The target was a bacterial DUF1232 domain-containing protein.

Target sequence: MNKQHRDFYQSLRTKISDFLKEEDGTASAKYADYLLMAPDMFHLLVRLSIDPDVPQTEKANLALAIAYFISPVDLLPEILVGPIGYLDDVAVATAALNGMINRTGDEIVKKHWAGDKDLLKVIKEVLGVADSMVGSGRWKKIKDMFS

Starting minibinder sequence: MLGMIKDLKRLAGGSPIGRRVKAISDEQERWLERVDDSEEILEAVSAYLELYLAVANGLSDEVIAARIDKLDRIINR

In silico complex, binder last:
């Protein structure tokens, strides 16, 4: 993981931790477990992006997800202009990873997963609530981005 | 990524700058088929996302052209 990605990863862990400590996450308290996984998801995306066994077409999708994480949370027009960008990052990572798993299987993704929770279970859970978590229109745009 | 490229080409329209956006999008797609370096892929995809946002947010033709030039320098170096 290069220095810029490592610095971003460290910053992301701090920002999410601070956000959840402030007790003002009434809407995001419902999704706090998924928010806490966002740094681990970012780390996974980066690890996959440099693995030579990952197909180049998947690397392009991984790169898009990484770029989205690094860029401000309201990068997509009208759908992503809201104040809650961390949930969008989780949705983006989930869409990218789910697409990759469906096309290439889960073995290489599990190889790089460093988080405490079951990645596949978390992906399934987020897919089940994505419409509610980020809004149906926004979720459709996110899915189309990685098609 | 391919879905994003398709969407940007649809957004670009028929103006001169829109035709440039479509052209560089086709080049990006072809380049992605031949590239073999993960860092170059990330650099090009990041620049493409910036271009997408410039068009989607209705930024000036000058800004859009700058994003095209940046991407061009990456994929045609």
């Amino acid at each position: 993981m290069n220095k810029q990605h490592r610095d971003f990863y460290q910053s992301l862990r701090t920002k999410i931790s601070d956000f959840l400590k402030e007790e003002d996450g009434t809407a995001s308290a419902k999704y706090a477990d998924y928010l806490l996984m966002a740094p681990d998801m970012f780390h996974l995306l980066v690890r996959l992006s440099i693995d030579p066994d990952v197909p180049q077409t998947e690397k392009a999708n991984l790169a898009l997800a990484i770029a989205y994480f690094i860029s401000p949370v309201d990068l997509l027009p009208e759908i992503l202009v809201g104040p809650i960008g961390y949930l969008d990052d989780v949705a983006v990572a989930t869409a990218a990873l789910n697409g990759m798993i469906n096309r290439t299987g889960d073995e290489i993704v599990k190889k790089h997963w460093a988080g405490d929770k079951d990645l596949l279970k978390v992906i399934k859970e987020v897919l089940g609530v994505a419409d509610s978590m980020v809004g149906s229109g926004r979720w459709k745009k996110i899915k189309d981005m990685f098609s | 990524m391919l879905g994003m490229i398709k969407d940007l080409k649809r957004l670009a329209g028929g103006s001169p700058i829109g035709r440039r956006v479509k052209a560089i999008s086709d080049e990006q797609e072809r380049w992605l088929e031949r590239v073999d370096d993960s860092e170059e892929i990330l650099e090009a995809v990041s620049a493409y996302l910036e271009l997408y946002l410039a068009v989607a947010n209705g930024l000036s033709d000058e800004v859009i052209a700058a994003r095209i030039d940046k991407l061009d320098r990456i994929i045609n170096r």

All structures and binding outcomes here were computed, and none was measured.

## Design 1: positions 35 and 36

With glutamate in place of Val35 and histidine in place of Asp36, the binder was predicted to rank above the starting design. The backbone hydrogen bond to target Gln56 moved from position 35 to 36, and binder Leu32 and Arg34 gained similar bonds. Better engagement of Gln56 may explain the gain, and this design became the template.

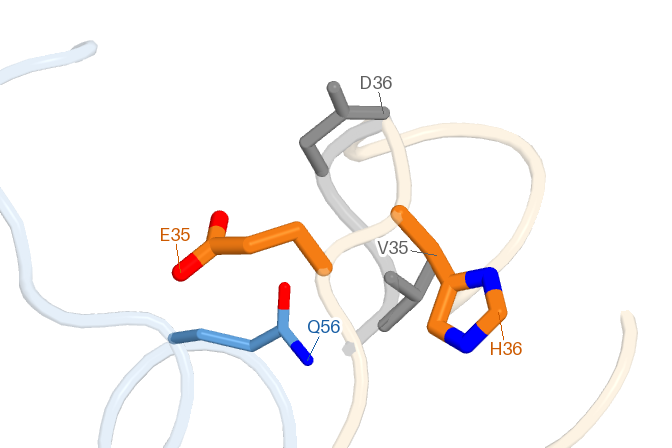
Glutamate at 35 and histidine at 36 near target Gln56, with old side chains gray, new ones orange and target residues blue. Here and below, any dashes link polar atoms that lie close in one sampled model; only those that persist from model to model count as bonds in the text.

## Design 2: positions 34 and 45

Modelling lysine in place of Arg34 and tyrosine in place of Val45 suggested much poorer binding than the template's. The valine had rested against target Ala63 and Leu64. Neither new residue held a contact, the binder shifted, and its Met1 lost contacts too. Tyrosine was probably too bulky here.

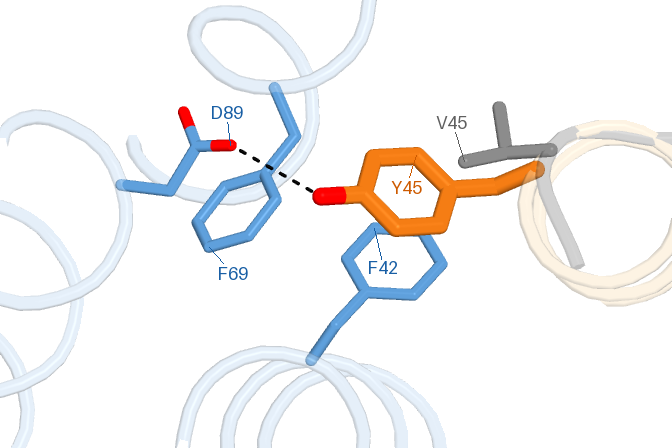
Tyrosine at 45 with target Phe42, Phe69 and Asp89, binders superimposed.

## Design 3: positions 3 and 36

With glutamate in place of Gly3 and proline in place of His36, predicted affinity went down sharply. The old residues had made backbone hydrogen bonds to target Ser147 and Gln56, respectively. The binder could no longer be placed reliably, leaving the cause unclear.

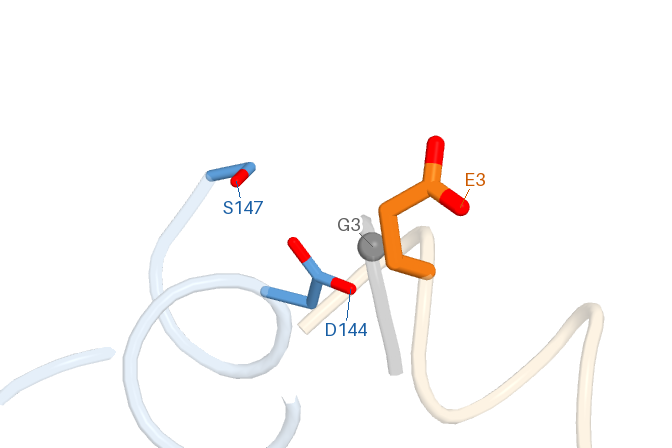
Glutamate at 3 with target Asp144 and Ser147.

## Design 4: positions 34 and 41

With glutamine in place of Arg34 and alanine in place of Ile41, the interface was expected to become much weaker. Position 34 kept its backbone bond. The isoleucine had packed against target Gln56, Lys59 and Ala60, whereas alanine only grazed target Ala63, making lost packing the likelier cause.

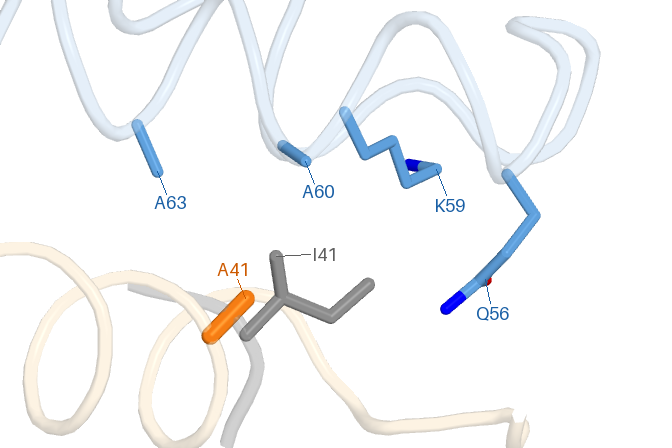
Alanine at 41 with target Gln56, Lys59, Ala60 and Ala63.

## Design 5: positions 2 and 35

The computed effect on binding of threonine in place of Leu2 and lysine in place of Glu35 was negative. Before and after, these positions only brushed target Ser147 and Gln56, so the contacts did not explain the decline.

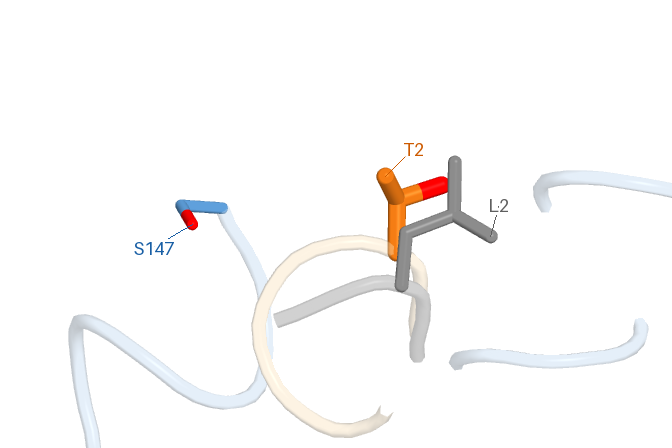
Threonine at 2 with target Ser147.

## Design 6: positions 2 and 36

With glutamate in place of Leu2 and lysine in place of His36, the binder was predicted to rank far below the template. Binder positions 34 and 36 lost their backbone bonds to target Gln56, although 35 gained one, and binder Ser38 and Ile41 lost some packing. The loop and the start of the third helix may have been unsettled.

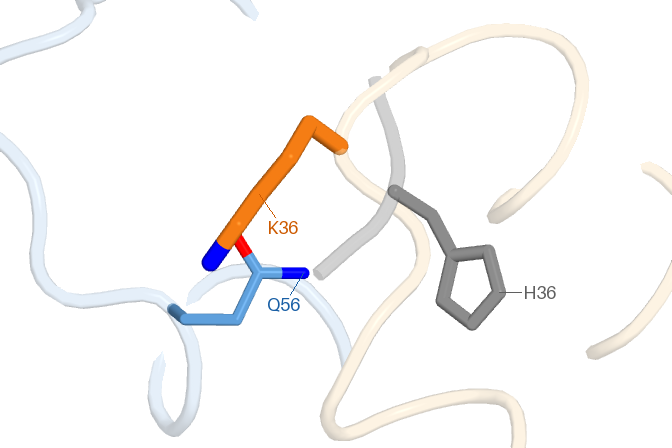
Lysine at 36 with target Gln56.

## Design 7: positions 42 and 46

Modelling isoleucine in place of Leu42 and lysine in place of Ser46 suggested better binding. Position 42 still lay against target Ala63 and Ile66. Serine had scarcely reached target Ala67, but lysine packed against both it and Ile70, plausibly through its long hydrocarbon stem. Binder Glu39 also gained a hydrogen bond to target Asn2, while some bonds to target Gln56 and Ser49 disappeared. Both replacements entered the template.

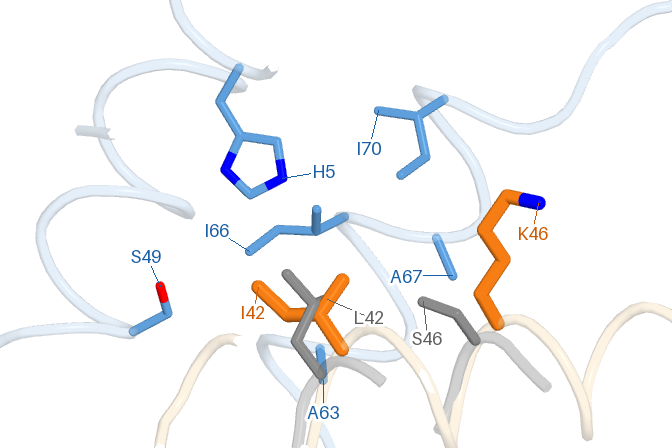
Isoleucine at 42 and lysine at 46 with target Ala63, Ile66, Ala67 and Ile70.

## Design 8: positions 2 and 45

With alanine in place of Leu2 and glutamate in place of Val45, computed affinity fell steeply. Position 2 remained peripheral, and binder Ile41 lost its packing on target Lys59. Glutamate still touched target Ala63 and Leu64, but these nonpolar residues offered its charge no partner, which probably made burial costly.

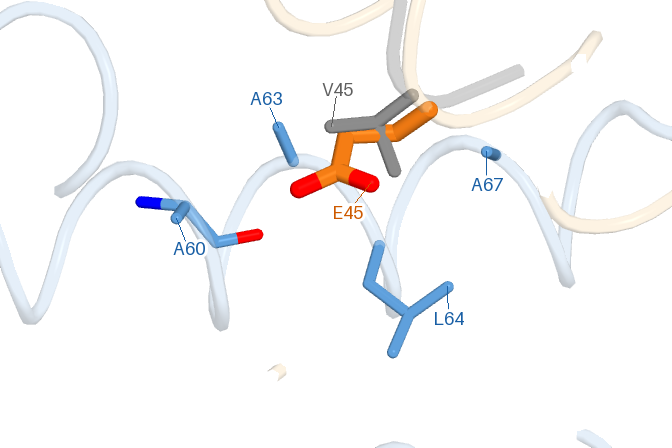
Glutamate at 45 with target Ala60, Ala63, Leu64 and Ala67.

## Design 9: position 32

With methionine in place of Leu32, the modelled interface became weaker. Leucine had sat against target Ala60, while methionine only skimmed it and Gln56. Both are hydrophobic, so leucine's branched shape seems to have fitted better.

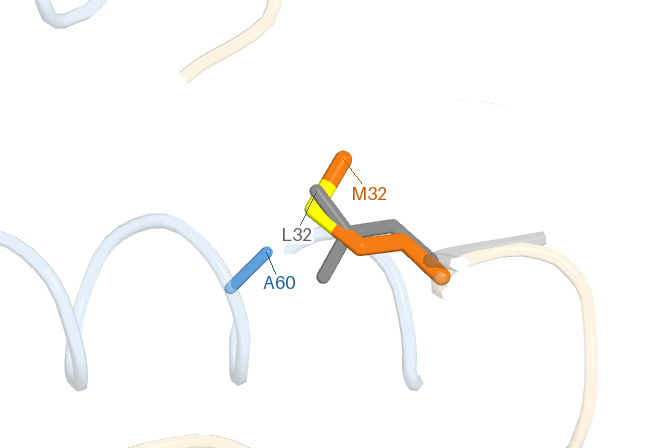
Methionine at 32 with target Ala60.

## Design 10: positions 39 and 41

The predicted effect of aspartate in place of Glu39 and serine in place of Ile41 was strongly negative. Glutamate had hydrogen-bonded to target Asn2, and isoleucine had leaned on target Lys59. The shorter side chains may have reached neither, but no dependable binding arrangement emerged to confirm this.

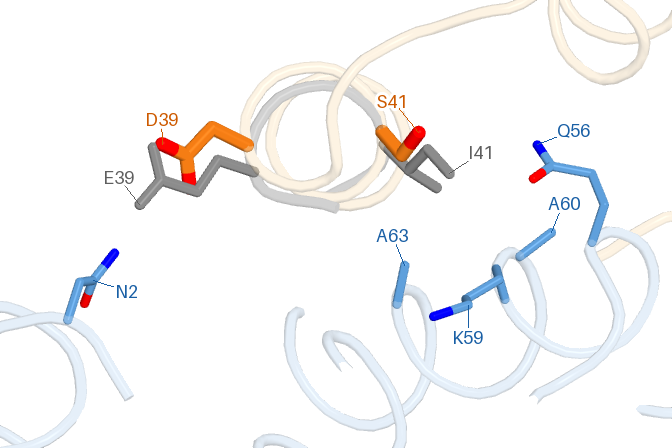
Aspartate at 39 and serine at 41, overlaid on the template, with target Asn2, Gln56 and Lys59.

## Design 11: position 53

With alanine in place of Leu53, the binder was predicted to rank above the template. Leucine had contacted target Leu76, and alanine contacted both Leu76 and Pro77, suggesting that a smaller side chain let this target loop settle closer. Binder Leu49 now reached target Leu76 too, although binder Tyr52 left target Met145. Binder Asp7 gained a salt bridge to target Lys141, which also lay near the like-charged binder Arg10. This design became the template.

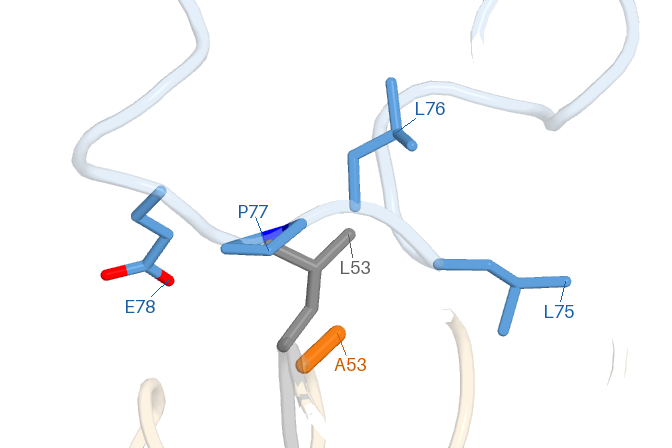
Alanine at 53 with target Leu75, Leu76, Pro77 and Glu78.

## Design 12: positions 34 and 41

Modelling asparagine in place of Arg34 and threonine in place of Ile41 suggested far poorer binding. The binder shifted: position 34 lost its bond to target Gln56, and 41 moved from target Lys59 to Leu12. Threonine is branched like isoleucine, but was perhaps too small and polar.

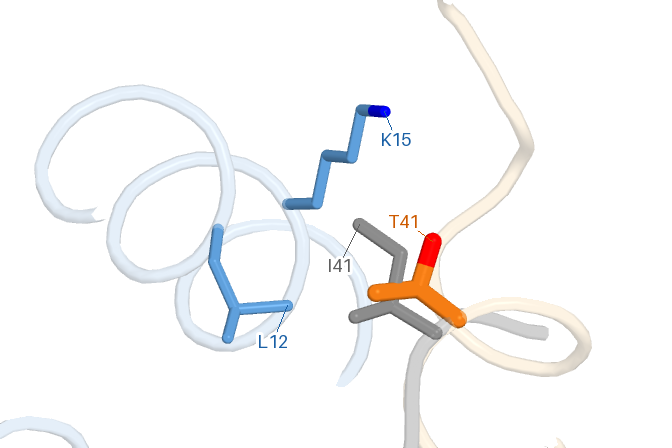
Threonine at 41 with target Leu12 and Lys15, binders superimposed.

## Design 13: positions 38 and 46

With alanine in place of Ser38 and glutamine in place of Lys46, predicted affinity held about steady. Alanine gave up hydrogen bonding to target Ser49 but packed against it and Ile50. Glutamine kept the contacts with target Ala67 and Ile70, suggesting that reach mattered more than charge. The template stayed unchanged.

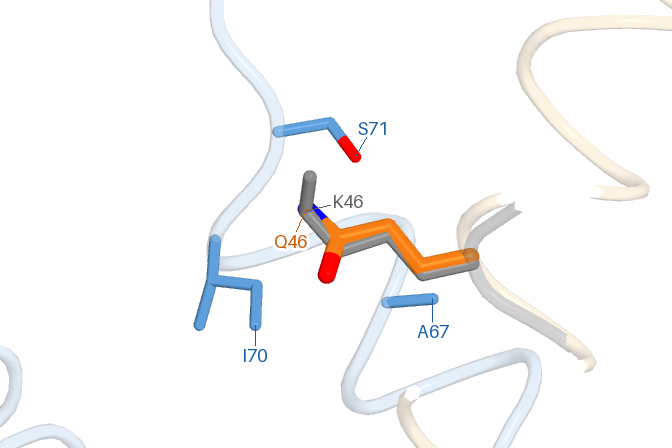
Glutamine at 46 with target Ala67, Ile70 and Ser71.

## Design 14: positions 36 and 41

With leucine in place of His36 and aspartate in place of Ile41, the interface was expected to become far weaker. Histidine had by then only brushed target Gln56, so losing isoleucine's packing on target Lys59 seemed the likelier cause. The modelled complex was too uncertain to show new contacts.

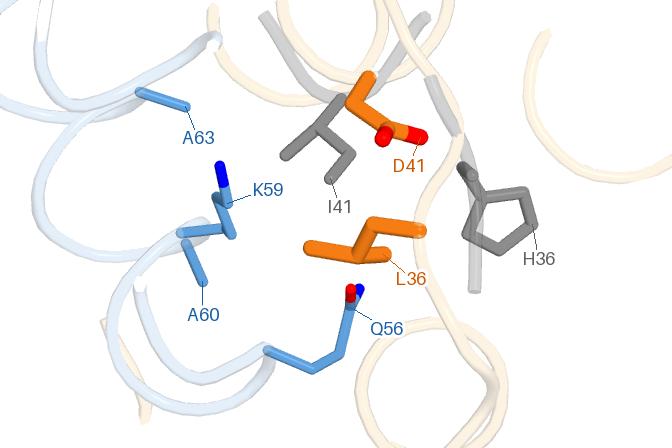
Leucine at 36 and aspartate at 41, overlaid on the template, with target Gln56 and Lys59.

## Design 15: positions 41 and 50

The computed effect of glutamine in place of Ile41 and serine in place of Glu50 was strongly negative. Position 41 traded target Lys59 for Phe8, and 50 traded target Leu75 for Ile70. Binder Leu32, Ser38 and Leu49 also lost packing. A polar residue at 41 may again have loosened the fit.

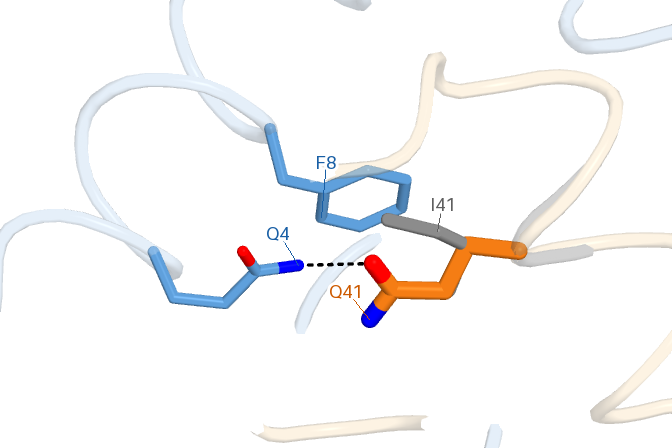
Glutamine at 41 with target Gln4 and Phe8, binders superimposed.

## Design 16: position 10

With lysine in place of Arg10, the binder was predicted to rank alongside the template. Arginine had held a positive charge near target Lys141, while lysine made no consistent contact. Relieving that apparent repulsion brought no clear benefit, and arginine was retained.

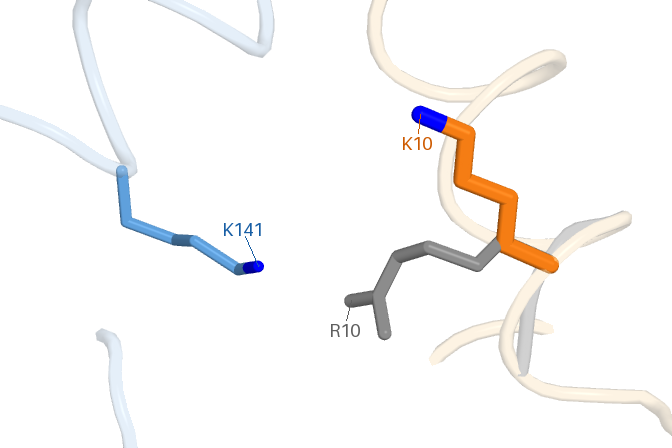
Lysine at 10 with target Lys141.

## Design 17: position 41

Modelling tryptophan in place of Ile41 suggested much poorer binding. The binder adopted a different pose, with tryptophan against target Leu12, Leu36 and Pro39 instead of Lys59. The large ring presumably could not fit the original site, so hydrophobicity alone seemed insufficient.

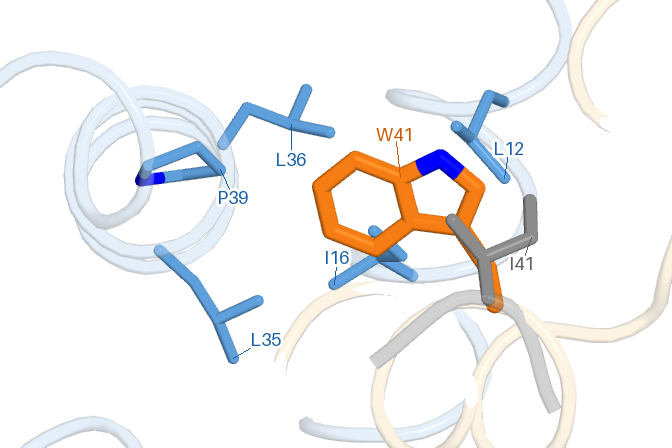
Tryptophan at 41 with target Leu12, Leu36 and Pro39, binders superimposed.

## Design 18: position 1

With leucine in place of Met1, computed affinity held roughly steady. Leucine preserved the packing on target Ala60 and Leu64 and the backbone bonds to target Asn61 and Met145, although binder Met4 and Leu32 lost some packing. The replacement was not carried forward.

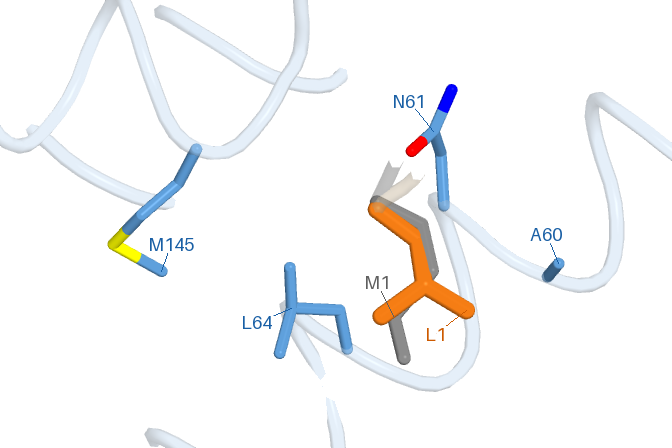
Leucine at 1 with target Ala60, Asn61, Leu64 and Met145.

## What the predictions favored

Design 11 was the best overall, predicted to bind far better than the start through a confidently modelled interface. It carried the replacements Glu35, His36, Ile42, Lys46 and Ala53.

Final sequence: MLGMIKDLKRLAGGSPIGRRVKAISDEQERWLEREHDSEEIIEAVKAYLELYAAVANGLSDEVIAARIDKLDRIINR

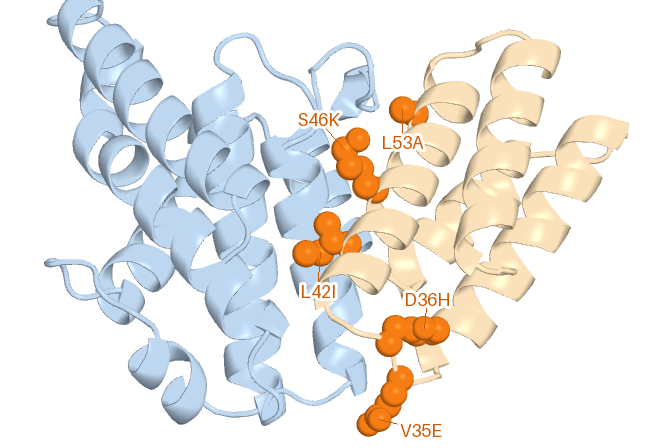
The final complex, with the target pale blue, the binder pale orange and side chains that differ from the start as orange spheres.

The predictions favored a largely nonpolar face on the binder's third helix: Ile41 against target Lys59, Ile42 and Val45 around target Ala63, and Leu49 against target Ala67, Tyr68, Leu76 and Pro77. They preferred a small residue at 53 and probably a long one, lysine or glutamine, at 46. Support came from leucine at 32, methionine or leucine at 1, and a loop backbone able to bond to target Gln56.

The predictions argued most against disturbing binder Ile41 and Val45. Every design with a smaller, polar, charged or aromatic residue at either position fared far worse, although only tryptophan at 41 was tested alone. At both, they favored a compact, branched, hydrophobic side chain.